The hard part of this site is that it is greasy and charged at once. Two helical stretches of the target offer a shallow patch of leucine, alanine and proline, with a pair of aspartates at one edge and lysine and arginine side chains nearby. A binder has to cover the greasy part with side chains of the right size while giving the charges suitable partners, and a residue that pleases one neighbor can easily disturb another.

The target is a DUF5615 domain-containing protein from Actinomycetes, and the binder is an antibody Fv, with its heavy chain written HC and its light chain LC. Every structure and outcome below is computed: each verdict sums up how a structure prediction model saw the interface, and nothing was measured in a lab. Residues are numbered sequentially along each chain as shown, not by an antibody scheme.

Target sequence: MSAERLLLDEMFSPQLAQALHDDGFDVRAVAGDPSLAAASDVDVATWAARDGRRVLTENVRDYVPLVSALEPPLRLLLTSSRRYPRSRRNPAPLLKALTDWLGAGVDRGPIEWLP

Starting Fv, the first running best: VH: EVKLHQSGAELVNPGASVKISCKAPGYTFTSVNSEWVKQRPGHGLEWIGEIFPTFGVTNYNEKFKDKATFTADTSSNTAYMQLSSLTSDDSAVYYCAKLFRRYWGQGTTVTVSS VL: DIELTQSPSSMYASLGERVTITCKASQDVDDDINWFQQKPGKSPKTLIYHADRLMDGVPSRFSGSGSGQDYSLIISSLEFEDMGIYYCLQDDDLPWTFGGGTKLELK

Predicted structure:
């Protein structure tokens, strides 16, 4: 089990975070958190960096420039819906990928792709 | 090592139904997925299907679609599989697994009398 | 359904020997191959997931390799406790399917 703590950006289902959380992973979602409601990408990234959380996002354009722009630096896990659909009707591909990623006990860089 | 606890062995008549339980210790381990596997002597392992309780989603292997029904009780960390209309071909050991097969139950032997 | 063909179906090996078990899929499974060990009277135990990722608590003498359609489980130096049946499973395309198993016995 890695010590990674994730924050799912607003495009990800809060049910995804709930399922992972209930099975012992430290995962939160913007979409299910009233304190982050209507927050900008910069605000989300700032909060995540200060809370020691890696942001899961598909939004390379908006989040990647923030990695070195913030103090402490932002950490990202990048994915795409073509590879891992976000559909609640088909949760298995994304859940499996995140479970595998979170379960691996490897050192990681500031920007990682969900393989 | 986390071990799942399955309900005990069943000896039943043809045509009956059985419901096998699979409980994780502690508060969690039922929300991502639970999977079910059948093993008969000489037939290896067969995947029956899975349930994702938080999403209300099930995936059944077509071979078992009319045989098995999955439910879950997240408040008790317990997944269930009901097998219906039992025949001798259903005599097997049934295993549950959770969190994409990271944890396995001890197996439940079902014997359908001939 | 994706068919997994394991080879050999059974084998004898000596303690300390390097053992290789193969699993060939009927189509590319994109590294979605998992390996399990089952000892007599026991449940399966997951050894390897995603082709080459070692499950926590599994001895480092076990490793996985391969890509596409061709995957292998390797035991670098066989120990007595490694006797049992080994299965591969693909979880790339529904329904998930197991290989036929490989029985590993002491020579």
């Amino acid at each position: 089990m890695s010590a990674e703590r994730l924050l799912l950006d607003e495009m990800f289902s809060p049910q995804l975070a709930q399922a992972l959380h209930d099975d012992g992973f430290d995962v939160r979602a913007v979409a299910g958190d009233p304190s982050l409601a209507a927050a900008s990408d910069v605000d989300v990234a700032t909060w995540a960096a200060r809370d020691g959380r890696r942001v899961l996002t598909e939004n390379v354009r908006d989040y990647v420039p923030l990695v070195s722009a913030l103090e402490p630096p932002l950490r990202l896990l990048l994915t795409s819906s073509r590879r891992y659909p976000r559909s609640r009707r088909n949760p298995a591909p994304l859940l499996k990928a995140l479970t595998d990623w979170l379960g691996a006990g490897v050192d990681r860089g500031p920007i990682e792709w969900l393989p | 090592e986390v071990k799942l606890h399955q309900s005990g062995a069943e000896l039943v008549n043809p045509g009956a139904s059985v419901k096998i339980s699979c409980k994780a210790p502690g508060y969690t381990f039922t929300s991502v997925n639970s999977e079910w596997v059948k093993q008969r002597p000489g037939h290896g392992l067969e995947w029956i299907g899975e349930i994702f309780p938080t999403f209300g989603v099930t995936n059944y292997n077509e071979k078992f679609k009319d045989k098995a029904t999955f439910t879950a009780d997240t408040s008790s960390n317990t997944a269930y599989m009901q097998l219906s209309s039992l025949t001798s071909d259903d005599s097997a050991v049934y295993y549950c697994a959770k969190l994409f097969r990271r944890y396995w139950g001890q197996g439940t032997t079902v014997t359908v009398s001939s | 359904d994706i068919e997994l063909t394991q080879s050999p179906s059974s084998m004898y090996a000596s303690l300390g020997e390097r053992v290789t078990i193969t699993c060939k899929a009927s189509q590319d499974v994109d590294d979605d191959i998992n390996w399990f060990q089952q000892k007599p009277g026991k449940s399966p135990k997951t050894l390897i997931y995603h082709a080459d990722r070692l499950m926590d608590g599994v001895p480092s003498r076990f490793s996985g390799s391969g890509s596409g359609q061709d995957y292998s489980l390797i035991i670098s130096s066989l120990e007595f406790e490694d006797m049992g049946i080994y299965y591969c499973l693909q979880d790339d395309d529904l329904p998930w399917t197991f290989g036929g198993g490989t029985k590993l016995e002491l020579k």

In the starting model, HC Phe52, Phe55 and Phe100 covered the greasy patch around the target's Pro91 and Leu95. CDR-H1 sat by the target's Asp22 and Asp23, and LC Asp32 and Asp91 both paired with the target's Lys96.

### Step 1: LC D56Y

LC Asp56 sits in CDR-L2, where its side chain hydrogen-bonded to the backbone of the target's Met1. The edit put a large aromatic ring there in place of a small acid. It was predicted to bind far worse, so the starting design remained the running best. The model found no placement for Tyr56 that it could trust, so there are no new contacts to read. One plausible reason is size: a bulky ring may not fit where a compact acid did.

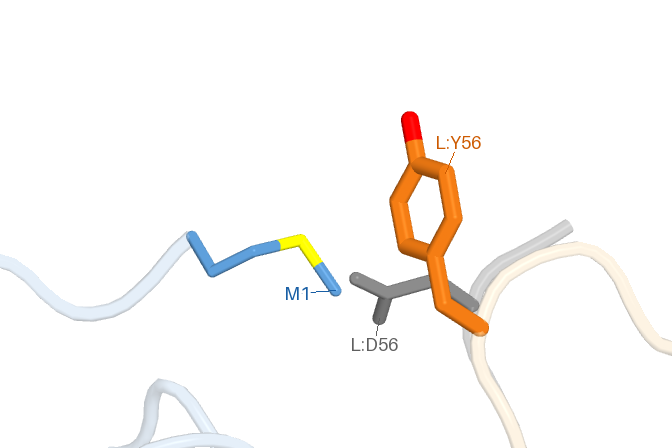
Close-up of LC D56Y, with the old side chain in gray, the new one in orange and the target's Met1 in blue. Dashes in these pictures mark polar contacts in a single prediction; a bond that most other predictions lack is treated as absent in the text.

### Step 2: HC T28R + F100W + R102N

Three HC residues changed together. Thr28, in CDR-H1, only grazed the target's Asp22. Phe100, in CDR-H3, lay against the target's Leu95, Lys96 and Thr99. Arg102, also in CDR-H3, packed on Thr99 and formed a salt bridge with the target's Asp100. The combination was expected to reduce affinity by a large margin, and the running best did not change. None of the three new side chains was placed reliably. N102 carries no charge to pair with Asp100, which may have contributed, but the step cannot say how much each edit mattered.

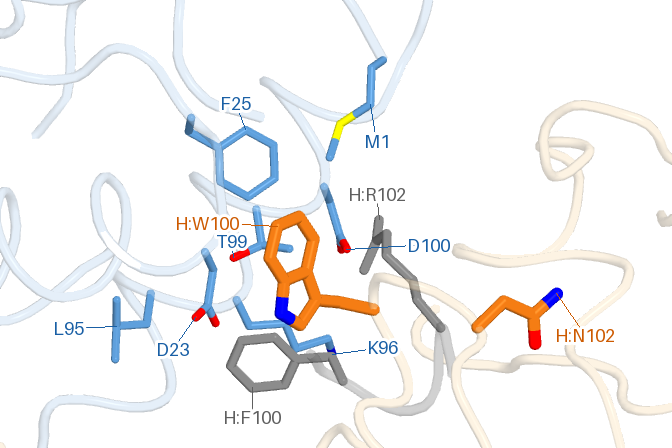
Close-up of HC F100W and R102N, laid onto the earlier design's pose, with the target's Leu95, Lys96, Thr99 and Asp100 among the residues drawn.

### Step 3: HC S31R

HC Ser31 is in CDR-H1, beside the acidic edge of the site. It packed on the target's Ala19 and Asp22, its side chain hydrogen-bonded to Asp22, and its backbone hydrogen-bonded to Asp23. On charge alone, an arginine facing two aspartates looks attractive. Even so, S31R was predicted to bind far worse, and it was not kept. The model gave no dependable position for Arg31. Perhaps its length was the trouble, since a small serine had been sitting close against the helix.

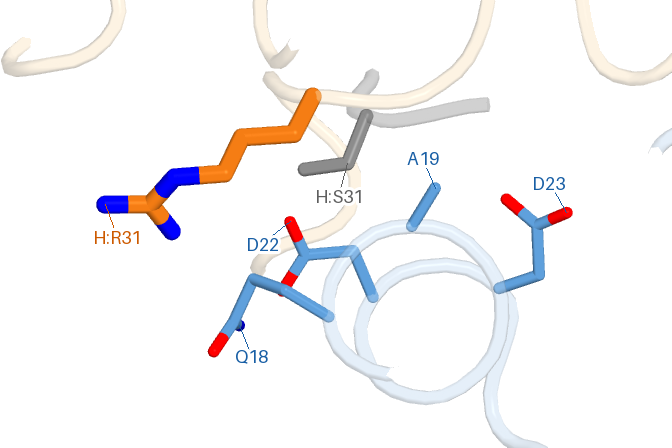
Close-up of HC S31R, with the target's Gln18, Ala19, Asp22 and Asp23 drawn.

### Step 4: HC T54S + F55L + F100Y

This step trimmed two CDR-H2 residues and added a hydroxyl in CDR-H3. Thr54 had packed on the target's Gln15 and Ala19. Phe55 had covered a wide area: Gln15, Leu16, Arg88, Pro91 and Leu95. Phe100 was still against Leu95, Lys96 and Thr99. Together the edits were expected to reduce affinity greatly, and the running best stood. With no trustworthy placement for any of them, the loss cannot be assigned. Less greasy surface at positions 54 and 55 is a reasonable suspect, no more.

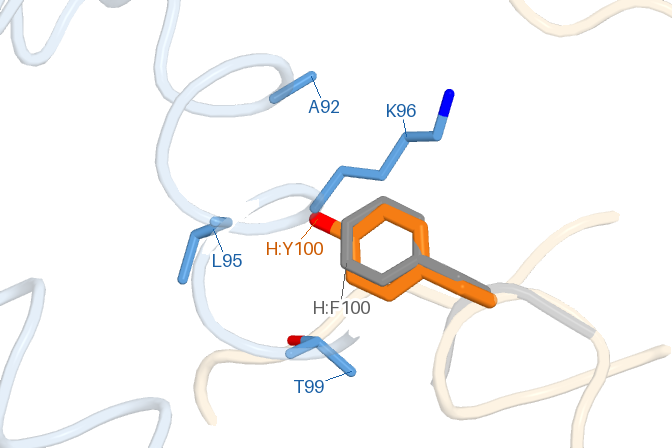
Close-up of HC F100Y, laid onto the earlier design's pose, with the target's Ala92, Leu95, Lys96 and Thr99 drawn.

### Step 5: HC R101A

HC Arg101 is in CDR-H3, between two residues that do meet the target, yet it made no lasting contact of its own. The edit replaced its long charged side chain with a methyl group. R101A was predicted to bind better, and it became the running best. Ala101 did not touch the target either. The differences appeared in CDR-H1: the backbones of Thr30 and Ser31 now hydrogen-bonded to the backbone of Asp22, and the Ser31 side chain bonded to Asp23, while backbone bonds to Asp23 from those two residues disappeared, as did Val32's packing on Ala19. These contacts do not explain why a change at 101 should help.

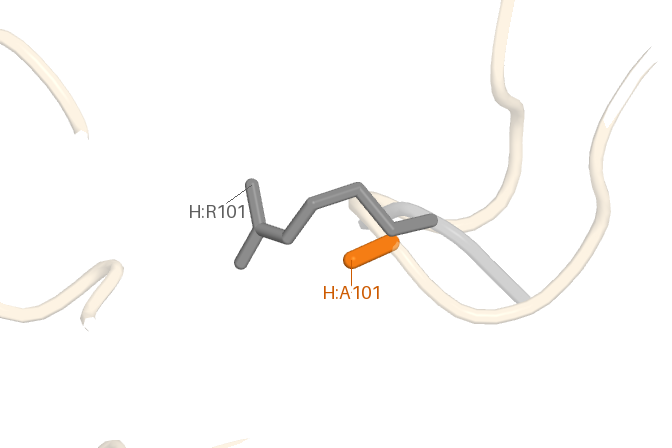
Close-up of HC R101A, where no target residue is close enough to be drawn.

### Step 6: HC N33V

HC Asn33, in CDR-H1, had only marginal contact with the target's Ala19 and Leu95. Valine is similar in size but greasy, which might seem suited to those two neighbors. The edit was nevertheless predicted to bind worse, and the running best kept Asn33. Val33 made no lasting contact with the target, and HC Leu99 no longer packed on the target's Phe25. That lost packing may be part of the cost, though it is a thin explanation.

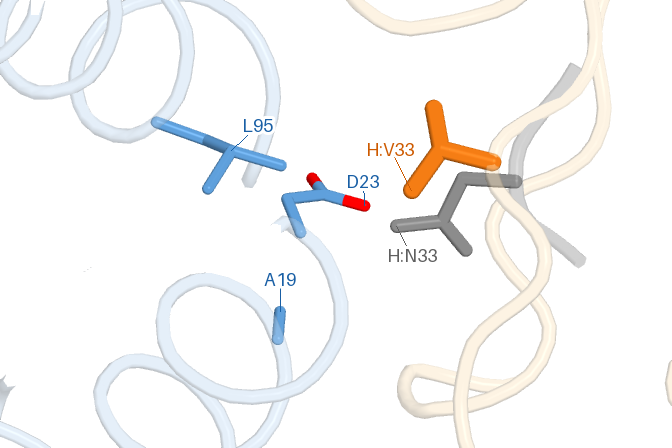
Close-up of HC N33V, with the target's Ala19, Asp23 and Leu95 drawn.

### Step 7: HC S31K + F55Q, LC R53H

In the running best, HC Ser31 packed on the target's Asp22, shared a backbone-to-backbone hydrogen bond with it, and reached Asp23 with its side chain. HC Phe55 packed on Gln15, Leu16, Ala19, Arg88 and Pro91. LC Arg53, in CDR-L2, hydrogen-bonded to the backbone of the target's Asp100 and packed on Ala104. Changing all three was expected to reduce affinity by a wide margin, so none was carried forward. The model was unsure where every new side chain belonged. Gln55 is polar where Phe55 had met several greasy groups, a likely handicap, but the other two edits could share the blame.

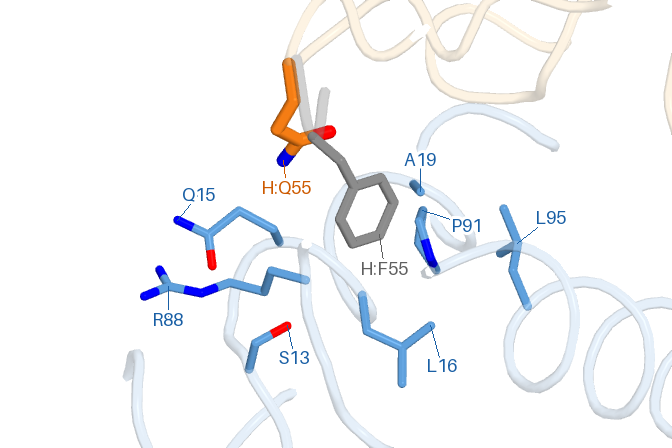
Close-up of HC F55Q, laid onto the earlier design's pose, with the target's Gln15, Leu16, Ala19, Arg88 and Pro91 among the residues drawn.

### Step 8: HC R102G

By now HC Arg102 was using its side chain to hydrogen-bond to the backbone of the target's Thr99. Glycine has no side chain to do this. Tested alone, R102G was predicted to bind far worse, and Arg102 stayed in the running best. No reliable pose came back for the glycine variant. The loss of that hydrogen bond is the simplest likely reason, and this time no other edit confuses the picture.

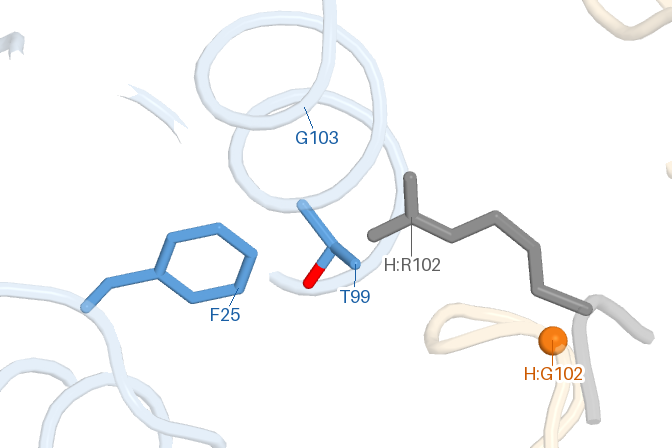
Close-up of HC R102G, laid onto the earlier design's pose, with the target's Phe25, Thr99 and Gly103 drawn.

### Step 9: HC F55T

This was a single edit at the center of CDR-H2. Phe55 still packed on the target's Gln15, Leu16, Ala19, Arg88 and Pro91, and threonine is both smaller and more polar. A large drop in affinity was expected, and the running best held on to Phe55. The model could not place Thr55 with any certainty. It probably leaves too little greasy surface to cover what the ring had covered.

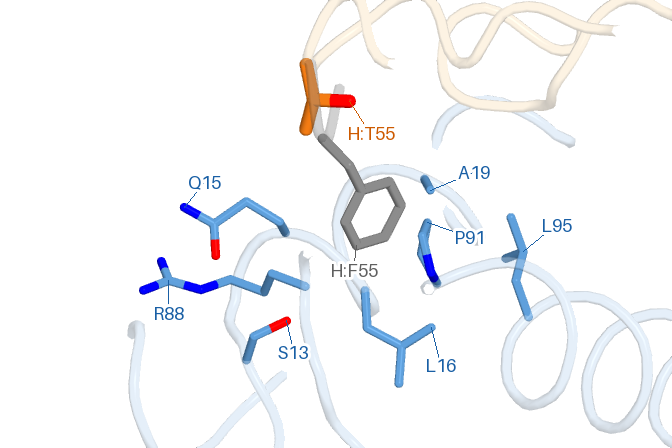
Close-up of HC F55T, laid onto the earlier design's pose, with the target's Gln15, Leu16, Ala19, Arg88 and Pro91 among the residues drawn.

### Step 10: HC S31G + F55L, LC R53K

Here the substitutions were milder. HC Ser31, bonded to the target's Asp22 and Asp23, lost its side chain; HC Phe55 became a smaller greasy residue; and LC Arg53, held to Asp100's backbone and Ala104, became another basic residue. The trio was still predicted to bind far worse, and it was dropped. This time the model showed the contacts. Gly31 kept its backbone bond to Asp22 but not the side-chain bond to Asp23. Leu55 still packed on Gln15, Leu16, Ala19 and Pro91, adding Leu95 but losing Arg88. Lys53 kept Ala104 without the bond to Asp100, and HC Val57 no longer packed on Arg89. The missing hydrogen bonds may matter, but the edits cannot be ranked.

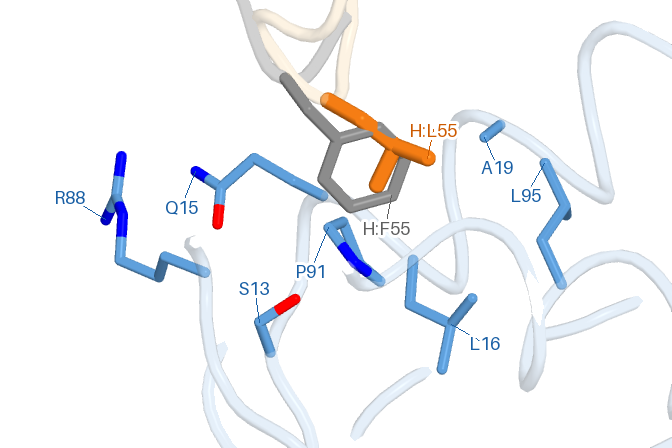
Close-up of HC F55L, with the target's Gln15, Leu16, Ala19, Arg88, Pro91 and Leu95 among the residues drawn.

### Step 11: HC T28Q + F52Q + L99F

Thr28 now did little more than brush the target's Gly24. Phe52, in CDR-H2, packed on Pro91, Ala92 and Leu95, a wholly greasy set of target residues. Leu99, in CDR-H3, packed on Asp23, Phe25 and Thr99. The joint edit was expected to reduce affinity sharply, leaving the running best as it was. None of the new residues had a believable placement. Polar Gln52 seems poorly matched to its greasy neighbors, though the larger Phe99 could equally have done harm.

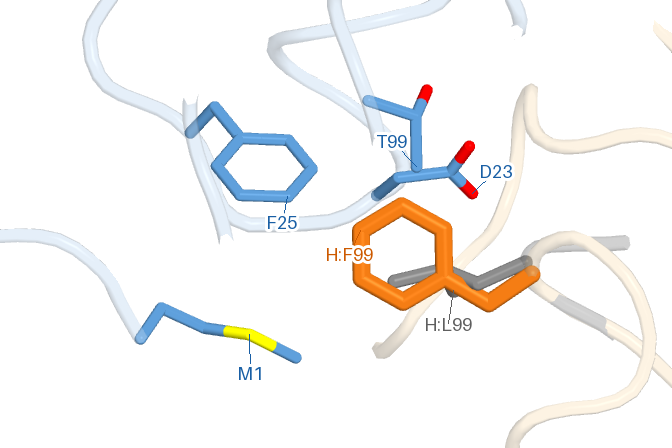
Close-up of HC L99F, laid onto the earlier design's pose, with the target's Met1, Asp23, Phe25 and Thr99 drawn.

### Step 12: LC D32E

LC Asp32, in CDR-L1, formed a salt bridge with the target's Lys96 while lying close to Asp100, which carries the same charge. Glutamate keeps the acid and lengthens the side chain. D32E was predicted to bind worse, so Asp32 remained. Glu32 showed the same salt bridge and the same unfavorable neighbor, so the contacts do not account for the loss. The extra length may simply fit less well.

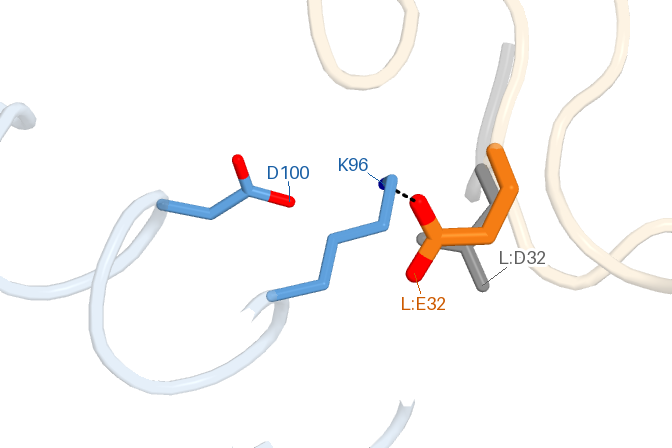
Close-up of LC D32E, with the target's Lys96 and Asp100 drawn.

### Step 13: HC V57H

HC Val57, at the end of CDR-H2, packed on the target's Arg89 and Pro91. Histidine offered a larger, polar ring. The variant was predicted to bind far worse, and the running best kept valine. His57 actually gained hydrogen bonds, to the backbone of Arg89 and to Asn90, and it packed on Asn90 and Pro91. Elsewhere, HC Phe55 lost Arg88 and HC Leu99 lost Phe25. The new polar contacts apparently did not pay for the disturbed packing.

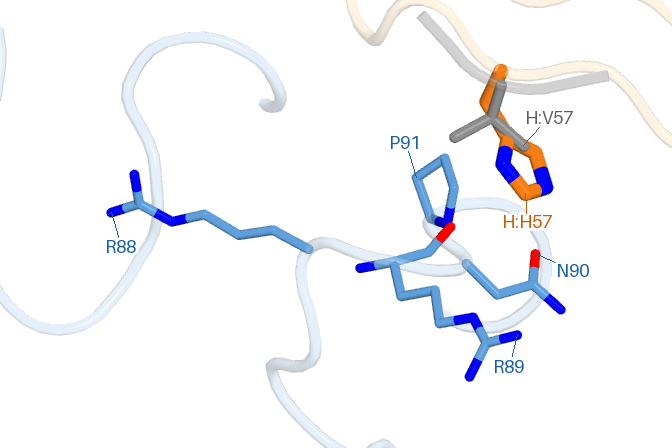
Close-up of HC V57H, with the target's Arg88, Arg89, Asn90 and Pro91 drawn.

### Step 14: LC R53G

LC Arg53 was now changed alone. Its side chain still bonded to Asp100's backbone and packed on Ala104; glycine removes it entirely. The edit was expected to reduce affinity, clearly but less drastically than many others here, and Arg53 stayed. Gly53 had no lasting contact with the target. Losing both interactions is the likely reason.

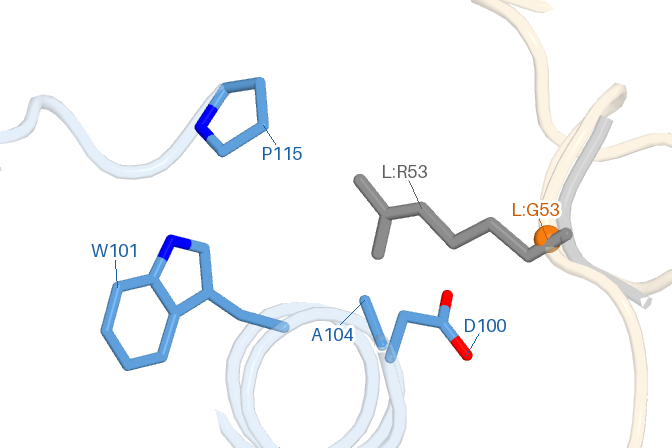
Close-up of LC R53G, with the target's Asp100, Trp101, Ala104 and Pro115 drawn.

### Step 15: HC S31R

The arginine from step 3 returned, now on the running best with Ala101. Ser31 was packed on the target's Asp22, joined to it backbone to backbone, and bonded to Asp23 through its side chain. Once more the edit was predicted to bind far worse, and serine stayed. Arg31 packed on Asp23, but Ser31's hydrogen bonds were gone, and so was HC Leu99's packing on Phe25. Opposite charge alone seemingly could not replace the compact fit of serine.

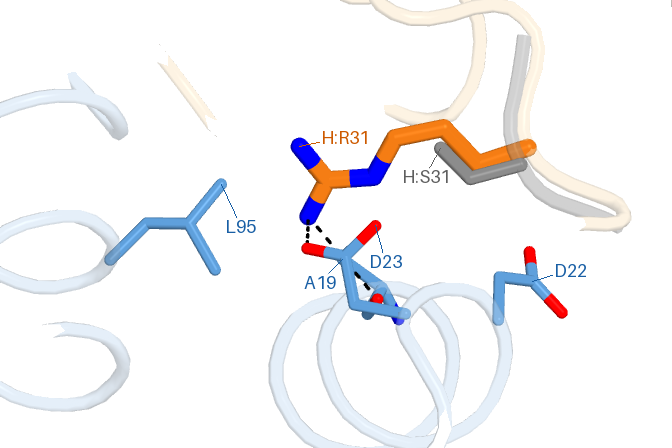
Close-up of HC S31R, with the target's Ala19, Asp22, Asp23 and Leu95 drawn.

### Step 16: HC T54L

HC Thr54 packed on the target's Gln15, Gln18 and Ala19. Leucine is larger and fully greasy. T54L was predicted to bind better, and it joined R101A in the running best. Leu54 rested on Gln18 and Ala19 but no longer on Gln15; Ser31 stopped packing on Asp22, and Phe55 on Ala19. The tally of contacts did not grow, so the gain may lie in a greasier side chain against Ala19.

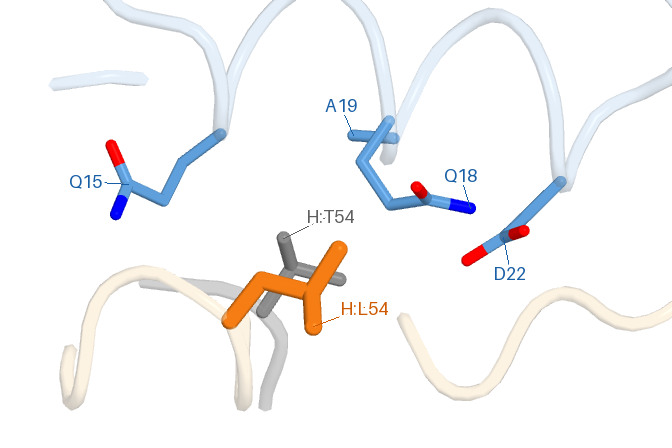
Close-up of HC T54L, with the target's Gln15, Gln18, Ala19 and Asp22 drawn.

### Step 17: HC L54T + V57T, LC D32Y

This step returned position 54 to threonine while changing two other sites. Leu54 packed on the target's Gln18 and Ala19, Val57 on Arg89 and Pro91, and LC Asp32 held its salt bridge with Lys96. The set was predicted to bind far worse and was not carried forward. No new side chain was placed with confidence. Tyr32 cannot supply the negative charge that met Lys96, a likely contributor, but the three effects remain tangled.

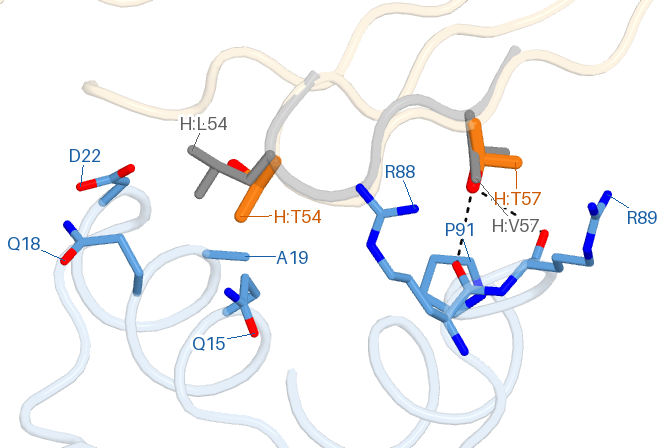
Close-up of HC L54T and V57T, with the target's Gln15, Gln18, Ala19, Arg89 and Pro91 among the residues drawn.

### Step 18: LC Y49F + R53N + L94A

LC Tyr49, a framework residue, packed on the target's Asp100 and Gly103 and hydrogen-bonded to Gly103's backbone. LC Arg53 bonded to Asp100's backbone and packed on Ala104, but lay near the target's Arg108, a like charge. LC Leu94, in CDR-L3, had no lasting contact. Together the edits were expected to enhance affinity, and all three entered the running best. Phe49 kept its packing without the hydrogen bond, Asn53 kept Ala104, and Ala94 still touched nothing. HC Thr30 gained a side-chain bond to Asp22's backbone. Relief from the charge near Arg108 may have helped, but no single edit can claim the gain.

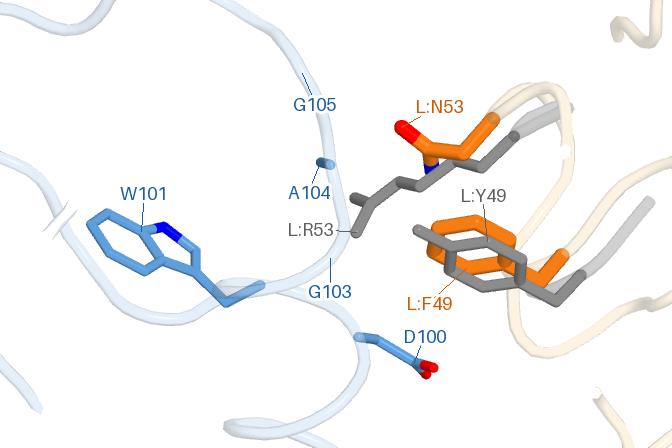
Close-up of LC Y49F and R53N, with the target's Asp100, Gly103 and Ala104 among the residues drawn.

### The overall best

The design left after step 18 was the overall best, predicted to bind far better than the start. It carries HC T54L + R101A and LC Y49F + R53N + L94A.

Final Fv: VH: EVKLHQSGAELVNPGASVKISCKAPGYTFTSVNSEWVKQRPGHGLEWIGEIFPLFGVTNYNEKFKDKATFTADTSSNTAYMQLSSLTSDDSAVYYCAKLFARYWGQGTTVTVSS VL: DIELTQSPSSMYASLGERVTITCKASQDVDDDINWFQQKPGKSPKTLIFHADNLMDGVPSRFSGSGSGQDYSLIISSLEFEDMGIYYCLQDDDAPWTFGGGTKLELK

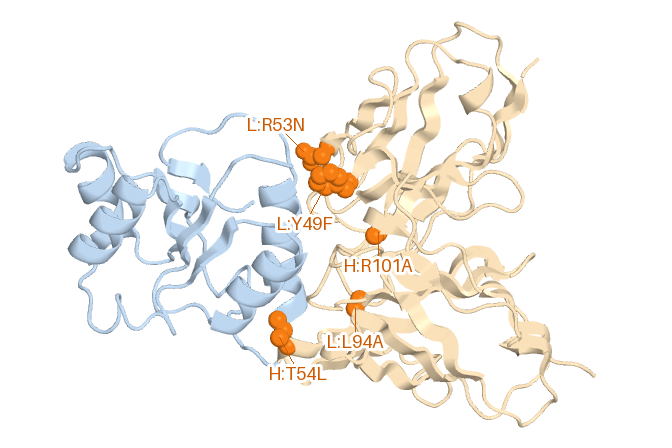
The whole final complex, with the target in pale blue, the binder in pale orange and the side chains that differ from the start as orange spheres.

### What this target wants from a binder

The predictions favor a greasy center in CDR-H2. HC Phe55 is the best-supported piece: threonine alone was costly there, and leucine and glutamine failed only in company. Leu54 suits the surface by Ala19, and a small greasy Val57 did better than histidine. Phe52 and Phe100 look well matched to the patch around Leu95, but their replacements were never tested alone.

At the acidic edge, HC position 31 favors a small side chain that can hydrogen-bond. Arginine failed there twice on its own, so adding positive charge because aspartates are near is a tempting move to avoid. In CDR-H3, Arg102 deserves to stay for its contact with Thr99, while position 101 did better with alanine than with an idle arginine.

On the light chain, Lys96 favors an acid, and the shorter Asp32 was preferred to glutamate. Asp91 also pairs with Lys96, though it was never varied. Position 53 seems to need some side chain: glycine was worse, while asparagine was accepted alongside Y49F and L94A. At position 56, keep the small acid rather than a bulky tyrosine. The broader lesson is that new hydrogen bonds or opposite charges were not enough when they came at the expense of a close fit.